User: The target is a DUF2267 domain-containing protein from Caulobacteraceae.

Target sequence: MKPDKADALTTTETELLRDLRSRLGRATNDKAAAVLVNALVQTGPRVDIGPAPGDPVLDTKDFDAFKLAVAGASMAQLRSAVAGLKQLHGQGPQVVMKAVAAGLPQAVISRRLALGGREPAIDNGML

Starting nanobody, numbered sequentially along the chain: EVQLVESGGGVVQPGGSLRLSCAASGSIGRILFMAWYRQAPGKQRELVALIDSNGNTDSADSVKGRFTISRVNAKDTVYLQMNSLRPEDTALYYCYMRSEKRGRRHEYWGQGTLVTVSS

Predicted complex (target, then binder):
Amino acid sequence: MKPDKADALTTTETELLRDLRSRLGRATNDKAAAVLVNALVQTGPRVDIGPAPGDPVLDTKDFDAFKLAVAGASMAQLRSAVAGLKQLHGQGPQVVMKAVAAGLPQAVISRRLALGGREPAIDNGML
Amino acid sequence: EVQLVESGGGVVQPGGSLRLSCAASGSIGRILFMAWYRQAPGKQRELVALIDSNGNTDSADSVKGRFTISRVNAKDTVYLQMNSLRPEDTALYYCYMRSEKRGRRHEYWGQGTLVTVSS
């Protein structure tokens, strides 16, 4: 029962992720953006959703490529995207705010919700 | 077993103030971030404010400038200072914490503390 729940989300995790996505979409303050991205990095299922040992960290330097990769991501690829956001968070609030304005963490949230069966998958026309 | 215990709710007149507290009982591990949610009758639960381990905060637009989330370093306690309270702030307020213990992440919710703003 429990091992097949890697993609599952609790009702409370779903609520948190939706709240974070909404607030990220309206963020205009570097420090607020940073706290919201940090909360995202820390909200995965009962285990850290960062990459497995040996998995690549998804590159955050090309925002459009990042969002495209996330839109079709498996859970493993999504963990690489979250690891990329974690590295980006470590670079400082201004860097985080640029990623938030470009919609990177919002795309990660939307894909996580789709993988968890809480929302339909988002096609390219809706990014 | 870890439980979050809220306190400080009550009945207050419009324009009044309340301070909510939430403390973890038991060994919660390293707190990653803390938050307050609220749910008014007939509405969806909403995130009111959150604070991370660096002390950075964010608050909902509806409470910005009136509510302040804070924590005491090295303690498993979060506060919500609520000033200039309005009837629309009437809700059940929930404490939320995420932590890490032995490489695993956990979420915890309080049972809620009721805030009523009315004359």

Every structure and outcome discussed here is predicted by computation, not measured.

What happens with phenylalanine in place of the binder's Tyr96?

Expert: Tyr96, in CDR3, rests against the target's Leu16. This candidate comes out far behind the starting design in the prediction, with no reliable placement on the target. Only a hydroxyl is removed, which suggests that this group matters, although the contacts do not show why.

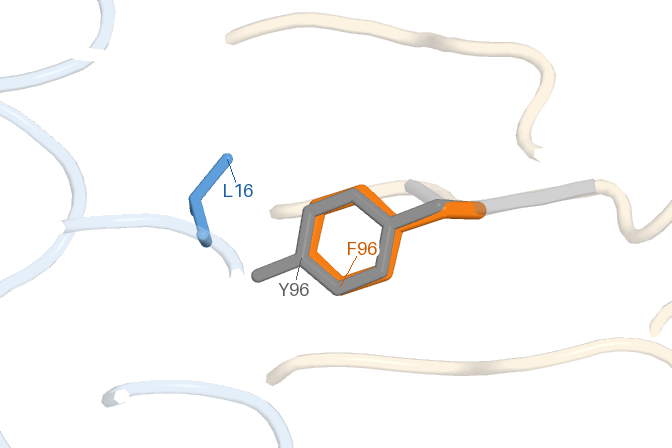
Phenylalanine (orange) in place of Tyr96 (gray), laid onto the earlier pose, with target Leu16 in blue. Here and below, any dashes link polar atoms that lie close in one sampled model; only those that persist from model to model count as bonds in the text.

User: What about tryptophan in place of Leu50?

Expert: This CDR2 leucine makes a hydrophobic contact with Val35 on a target helix. The prediction puts the candidate far behind the template, meaning the best design so far, which is still the starting one. No convincing complex forms, perhaps because the bulky indole cannot fit against the helix.

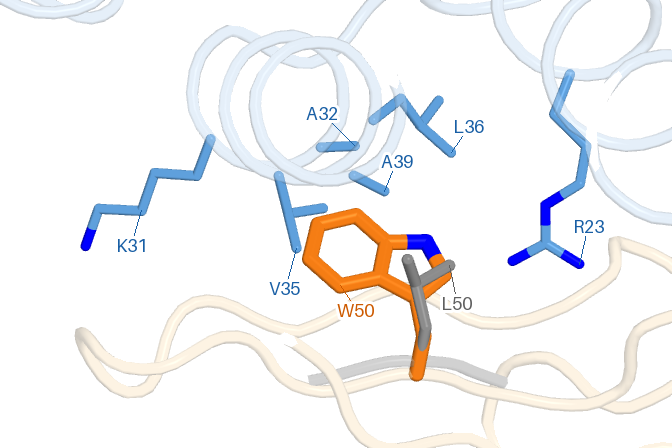
Tryptophan in place of Leu50, overlaid on the earlier pose near target Val35, Leu36 and Ala39.

User: And phenylalanine in place of Asp58?

Expert: Asp58, also in CDR2, forms a salt bridge with target Arg23 and touches Ala32 and Leu36. Phenylalanine comes out far behind, and the binder's position becomes uncertain. A neutral ring cannot keep the salt bridge, and it may also crowd the helix.

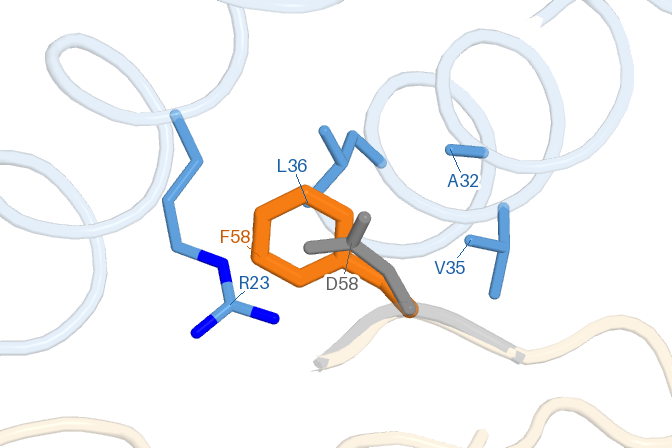
Phenylalanine in place of Asp58, set on the earlier pose with target Arg23, Ala32 and Leu36.

User: How does glutamine in place of Leu50 fare?

Expert: It replaces the leucine lying against target Val35, and falls far behind in the prediction. There is no dependable pose to inspect, but a polar amide is probably a poor partner for valine's methyl groups.

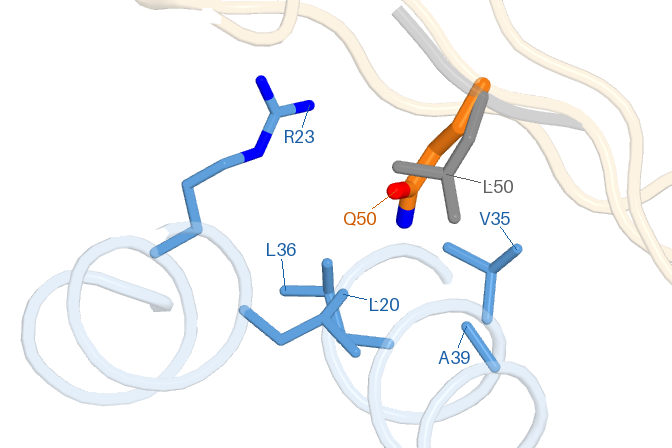
Glutamine in place of Leu50, overlaid on the earlier pose near target Leu20, Val35 and Leu36.

User: What does tyrosine in place of Ser59 do?

Expert: Ser59, in CDR2, only grazes target Arg23. The candidate ends up far behind the template, and the prediction cannot place it with any certainty. So slight a contact does not explain the loss, though a large ring might disturb the neighboring salt bridge between the binder's Asp58 and that arginine.

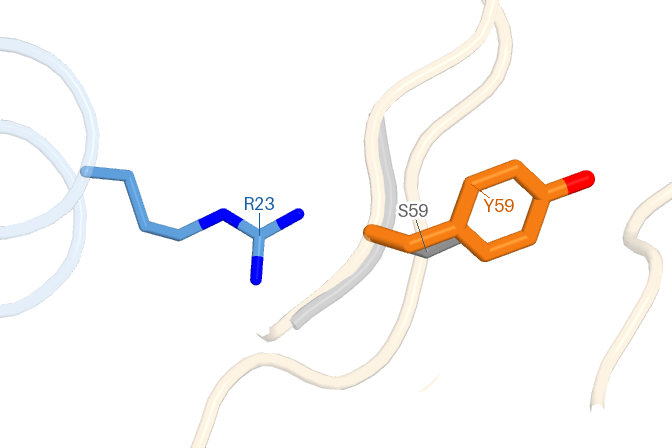
Tyrosine in place of Ser59, shown with target Arg23.

User: And alanine in place of Leu50?

Expert: Here the side chain touching target Val35 shrinks to a methyl group. The candidate comes out far behind, without a settled binding mode. Alanine is nonpolar but likely too short to reach, so the edits here together suggest that both size and hydrophobicity count.

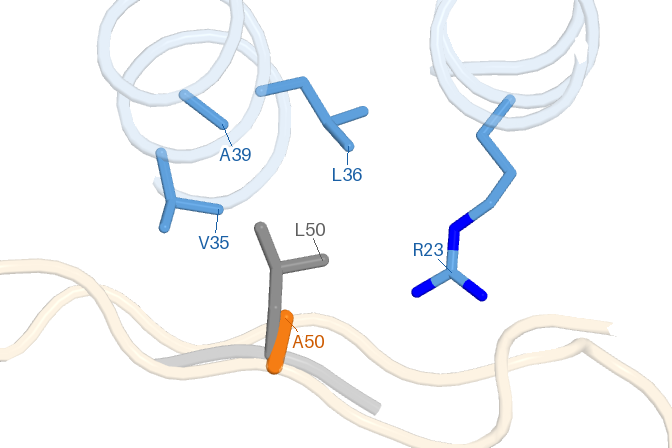
Alanine in place of Leu50, laid onto the earlier pose near target Val35, Leu36 and Ala39.

User: What happens with leucine in place of Phe33?

Expert: The ring of Phe33, in CDR1, lies against target Ala39 and Gln42, about one helical turn apart. Leucine lands far behind in the prediction and yields no trustworthy complex. It is still hydrophobic, so what is missing may be the broad, flat face that spans both residues.

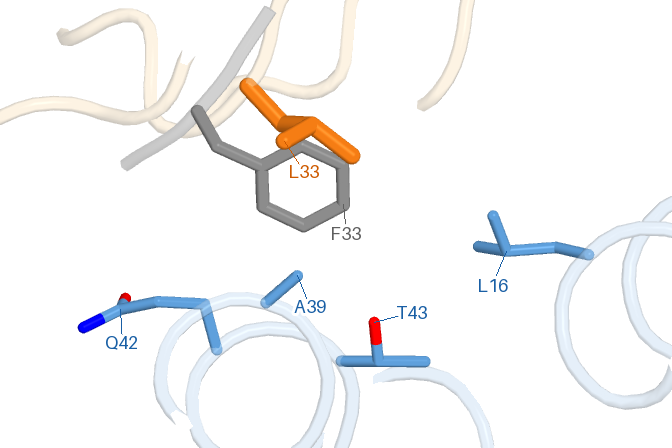
Leucine in place of Phe33, with target Leu16, Ala39, Gln42 and Thr43.

User: How about threonine in place of Glu107?

Expert: Glu107, in CDR3, makes a hydrogen bond to target Thr12. This candidate comes out far behind, with its placement unresolved, so the starting design remains the template. Threonine can form hydrogen bonds too, but it is uncharged and branches close to the backbone, and either difference could be responsible.

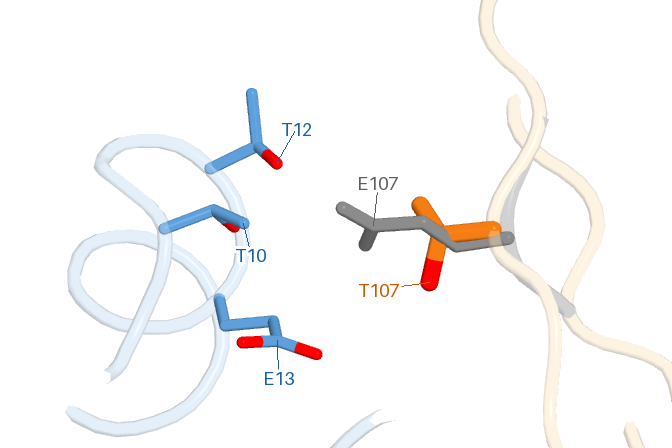
Threonine in place of Glu107, set on the earlier pose with target Thr10, Thr12 and Glu13.

User: And serine in place of Thr57?

Expert: Thr57 sits in CDR2 and just brushes target Ala32 and Val35. The candidate comes out far ahead in the prediction and becomes the template, carrying Ser57 forward.

Serine touches the same two residues just as lightly, but nearby the binder's Asp52 gains a hydrogen bond to target Asn38. Removing threonine's methyl group may let CDR2 settle a little differently against the helix. The benefit appears to be indirect, since the contacts at the edited position do not account for it.

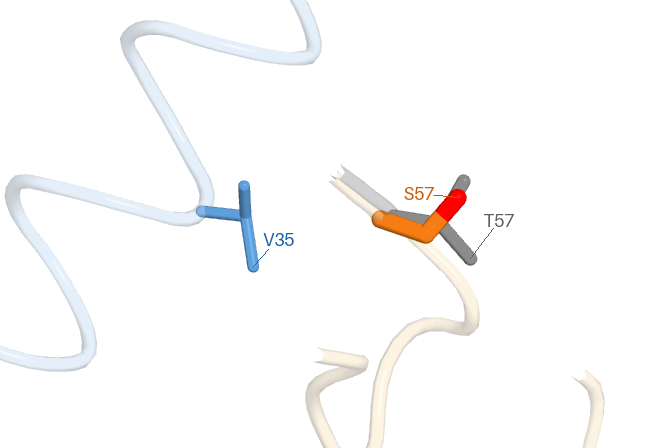
Serine in place of Thr57, shown with target Val35.

User: What does serine in place of Gly103 do?

Expert: Gly103, in CDR3, uses its backbone to make a hydrogen bond with target Arg46. The candidate comes out about level with the template, and the edit is not kept. Serine loses that bond and only skims the arginine, which suggests that this particular bond contributes little.

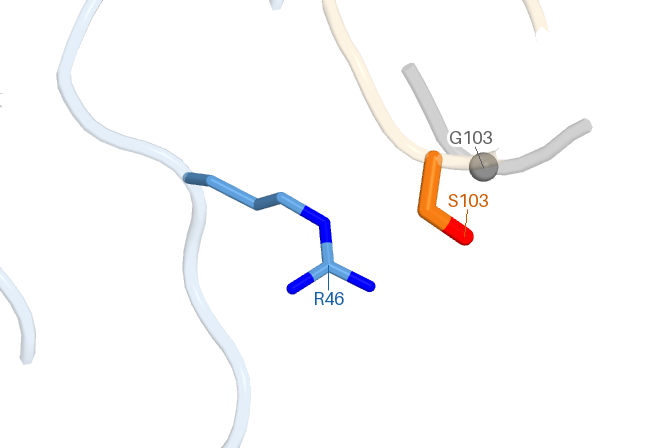
Serine in place of Gly103, shown with target Arg46.

User: How does glutamate in place of Asp58 fare?

Expert: In the current template, Asp58 pairs with target Arg23 and rests on Ala32. The prediction leaves glutamate far behind and finds no clear way to seat the binder. The charge is unchanged and the side chain is just one methylene longer, so the site seems to need its carboxylate at a particular distance from the backbone.

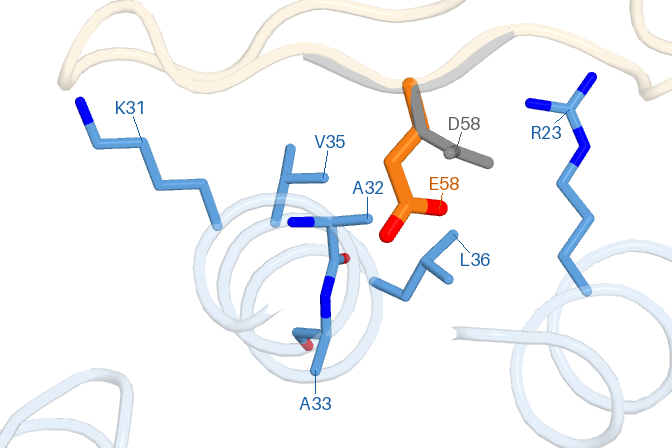
Glutamate in place of Asp58, overlaid on the earlier pose near target Arg23, Ala32 and Leu36.

User: What about aspartate in place of Glu107?

Expert: In the template, Glu107 lies against target Thr12. Aspartate comes out ahead in the prediction, so the template now carries both Ser57 and Asp107.

The shorter side chain keeps the contact with Thr12 and also sits near target Glu13, a like charge that would ordinarily be unfavorable. The contacts therefore do not explain the gain. Taken with the threonine result, it may mean that this position prefers a carboxylate and that the more compact one fits better.

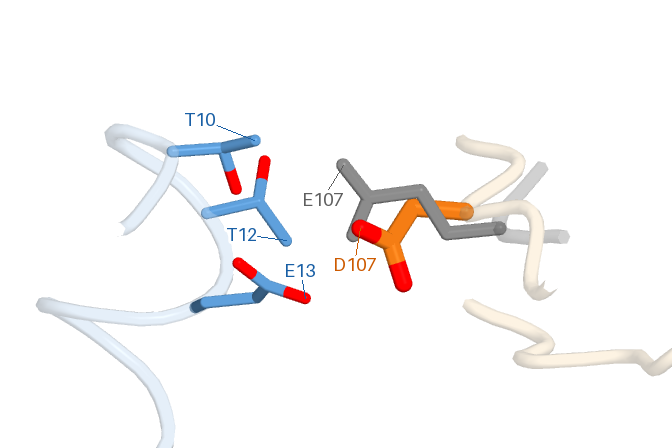
Aspartate in place of Glu107, with target Thr10, Thr12 and Glu13.

User: And isoleucine in place of Phe33?

Expert: The binder's Phe33 now touches target Leu16 as well as Ala39 and Gln42. Isoleucine falls far behind, and no credible pose emerges. As with leucine, a smaller aliphatic side chain probably cannot cover the surface that the aromatic ring does.

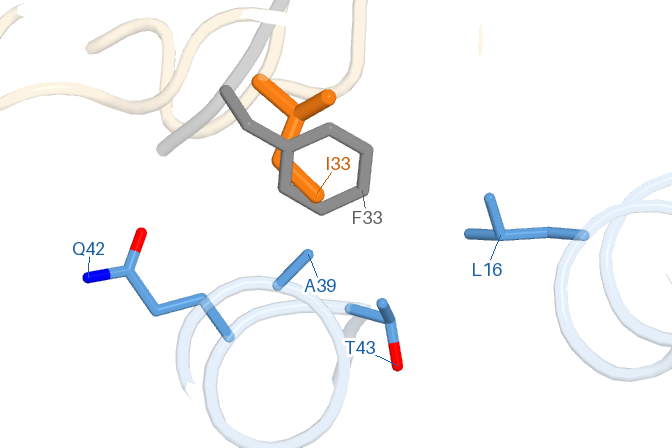
Isoleucine in place of Phe33, with target Leu16, Ala39, Gln42 and Thr43.

User: What happens with proline in place of Tyr96?

Expert: In this template, Tyr96 leans on target Thr12. The candidate comes out far behind in the prediction, with the arrangement of the complex left in doubt. Proline removes the ring and the backbone amide hydrogen, so it may both leave a gap at the interface and distort the strand leading into CDR3.

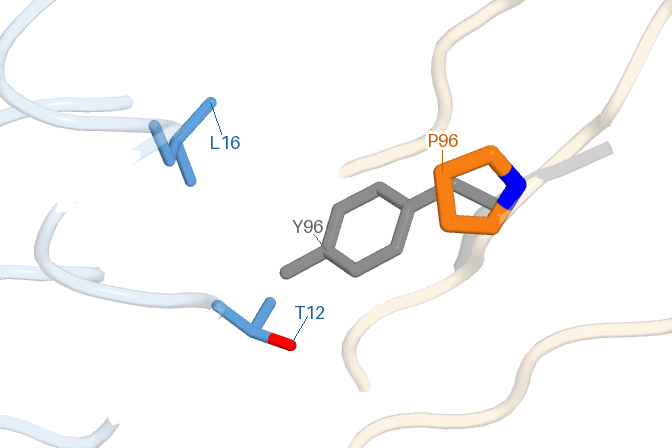
Proline in place of Tyr96, laid onto the earlier pose with target Thr12 and Leu16.

User: How about leucine in place of Asp58?

Expert: Asp58 holds its salt bridge to target Arg23 while touching Ala32 and Leu36. The prediction puts leucine far behind the template.

This time there is a pose to examine. Leu58 lies against target Arg23, Val35 and Leu36, but the salt bridge is gone. Elsewhere, the binder's Phe33 loses contact with target Ala39, and its Val48 and Gly103 lose their backbone hydrogen bonds to target Arg23 and Arg46, respectively. Nonpolar contact apparently cannot stand in for a well-placed charge pair, which may help to position the whole binder.

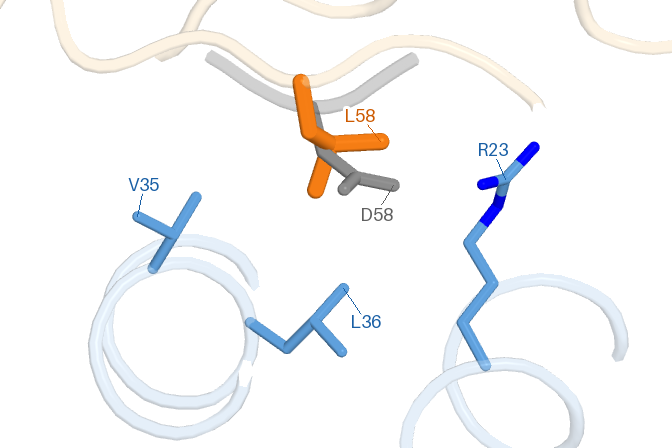
Leucine in place of Asp58, with the old binder laid onto the new pose near target Arg23, Val35 and Leu36.

User: What does tyrosine in place of Arg105 do?

Expert: Arg105, in CDR3, makes hydrogen bonds to both the backbone and the side chain of target Gln42. It also lies along that residue and target Arg46, whose positive charge is close to its own. The candidate comes out far behind in the prediction.

Tyrosine makes only glancing contact with target Gln42, Thr43 and Arg46, and the binder's Phe33 no longer rests on Gln42. Arginine's reach and its several hydrogen bond donors seem to be worth more than relief from the like charge.

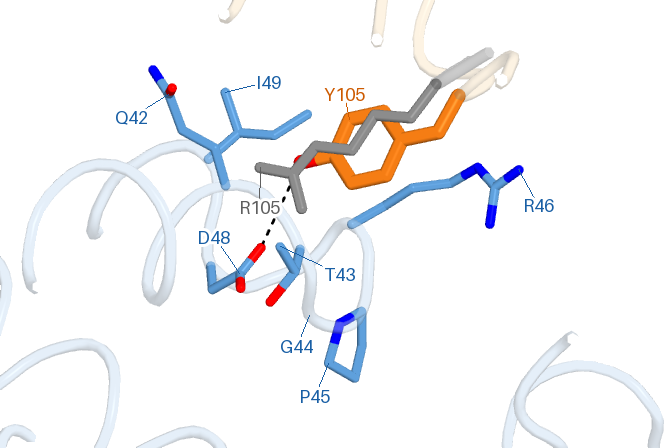
Tyrosine in place of Arg105, with target residues including Gln42, Thr43 and Arg46.

User: And tyrosine in place of Ser57?

Expert: Ser57 is in faint contact with target Lys31, Ala32 and Val35. Tyrosine comes out ahead in the prediction and replaces serine in the template.

The ring touches those residues no more closely, but the binder's neighboring Asn56 gains a contact with target Lys31. Again the effect looks indirect. Since a small residue and a large one both do well here, size is unlikely to be the explanation. Both lack threonine's branch next to the backbone, which might influence how CDR2 sits.

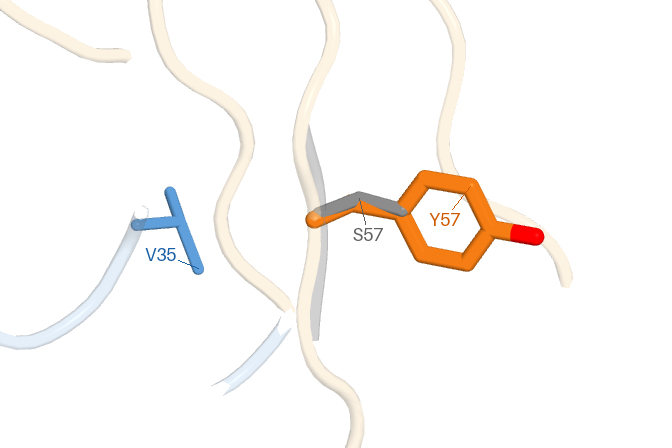
Tyrosine in place of Ser57, shown with target Val35.

User: Which design is best overall?

Expert: It is the one with tyrosine in place of Thr57 and aspartate in place of Glu107. It comes out far ahead of the starting design, and its interface is predicted with confidence.

Final sequence: EVQLVESGGGVVQPGGSLRLSCAASGSIGRILFMAWYRQAPGKQRELVALIDSNGNYDSADSVKGRFTISRVNAKDTVYLQMNSLRPEDTALYYCYMRSEKRGRRHDYWGQGTLVTVSS

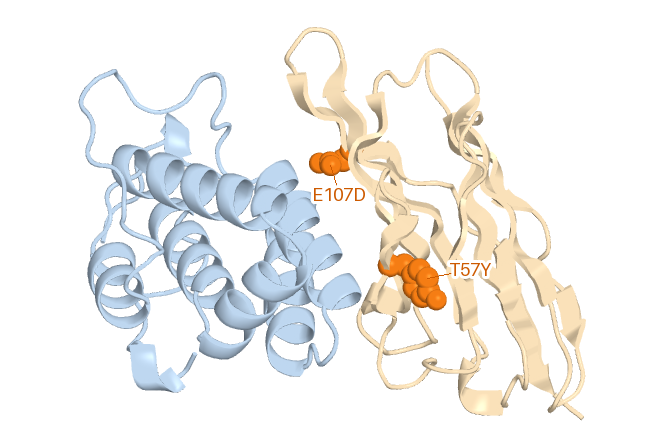
The whole final complex, with the target in pale blue, the binder in pale orange, and the binder's Tyr57 and Asp107 as orange spheres.

User: What does this target want from a binder?

Expert: The predictions favor a closely fitted nonpolar center against the target's helices. The binder's Phe33 supplies an aromatic ring for target Leu16, Ala39 and Gln42, its Leu50 a medium-sized hydrophobic side chain for target Val35, and its Tyr96 a ring, hydroxyl included, against target Thr12 and Leu16.

Around that center, they favor precisely placed polar groups: a short acid at binder position 58 for target Arg23, arginine at 105 to bond with the target backbone at Val41, Gln42 and Gly44, and an acid at 107, preferably aspartate, beside target Thr12. The final model also pairs binder Arg45 with target Glu15, binder Asp61 with target Arg23 and Arg26, and binder Glu100 with target Arg46, though no edit tests these. At the lightly touching binder position 57, tyrosine is preferred to serine, and serine to threonine.

The predictions argue against trading the binder's Phe33 for an aliphatic residue, making Leu50 much larger, smaller or polar, and lengthening or neutralizing Asp58. They also disfavor tyrosine at 59 or 105, phenylalanine or proline at 96, and threonine at 107. At the positions that carry this interface, even a chemically similar side chain can come out far behind.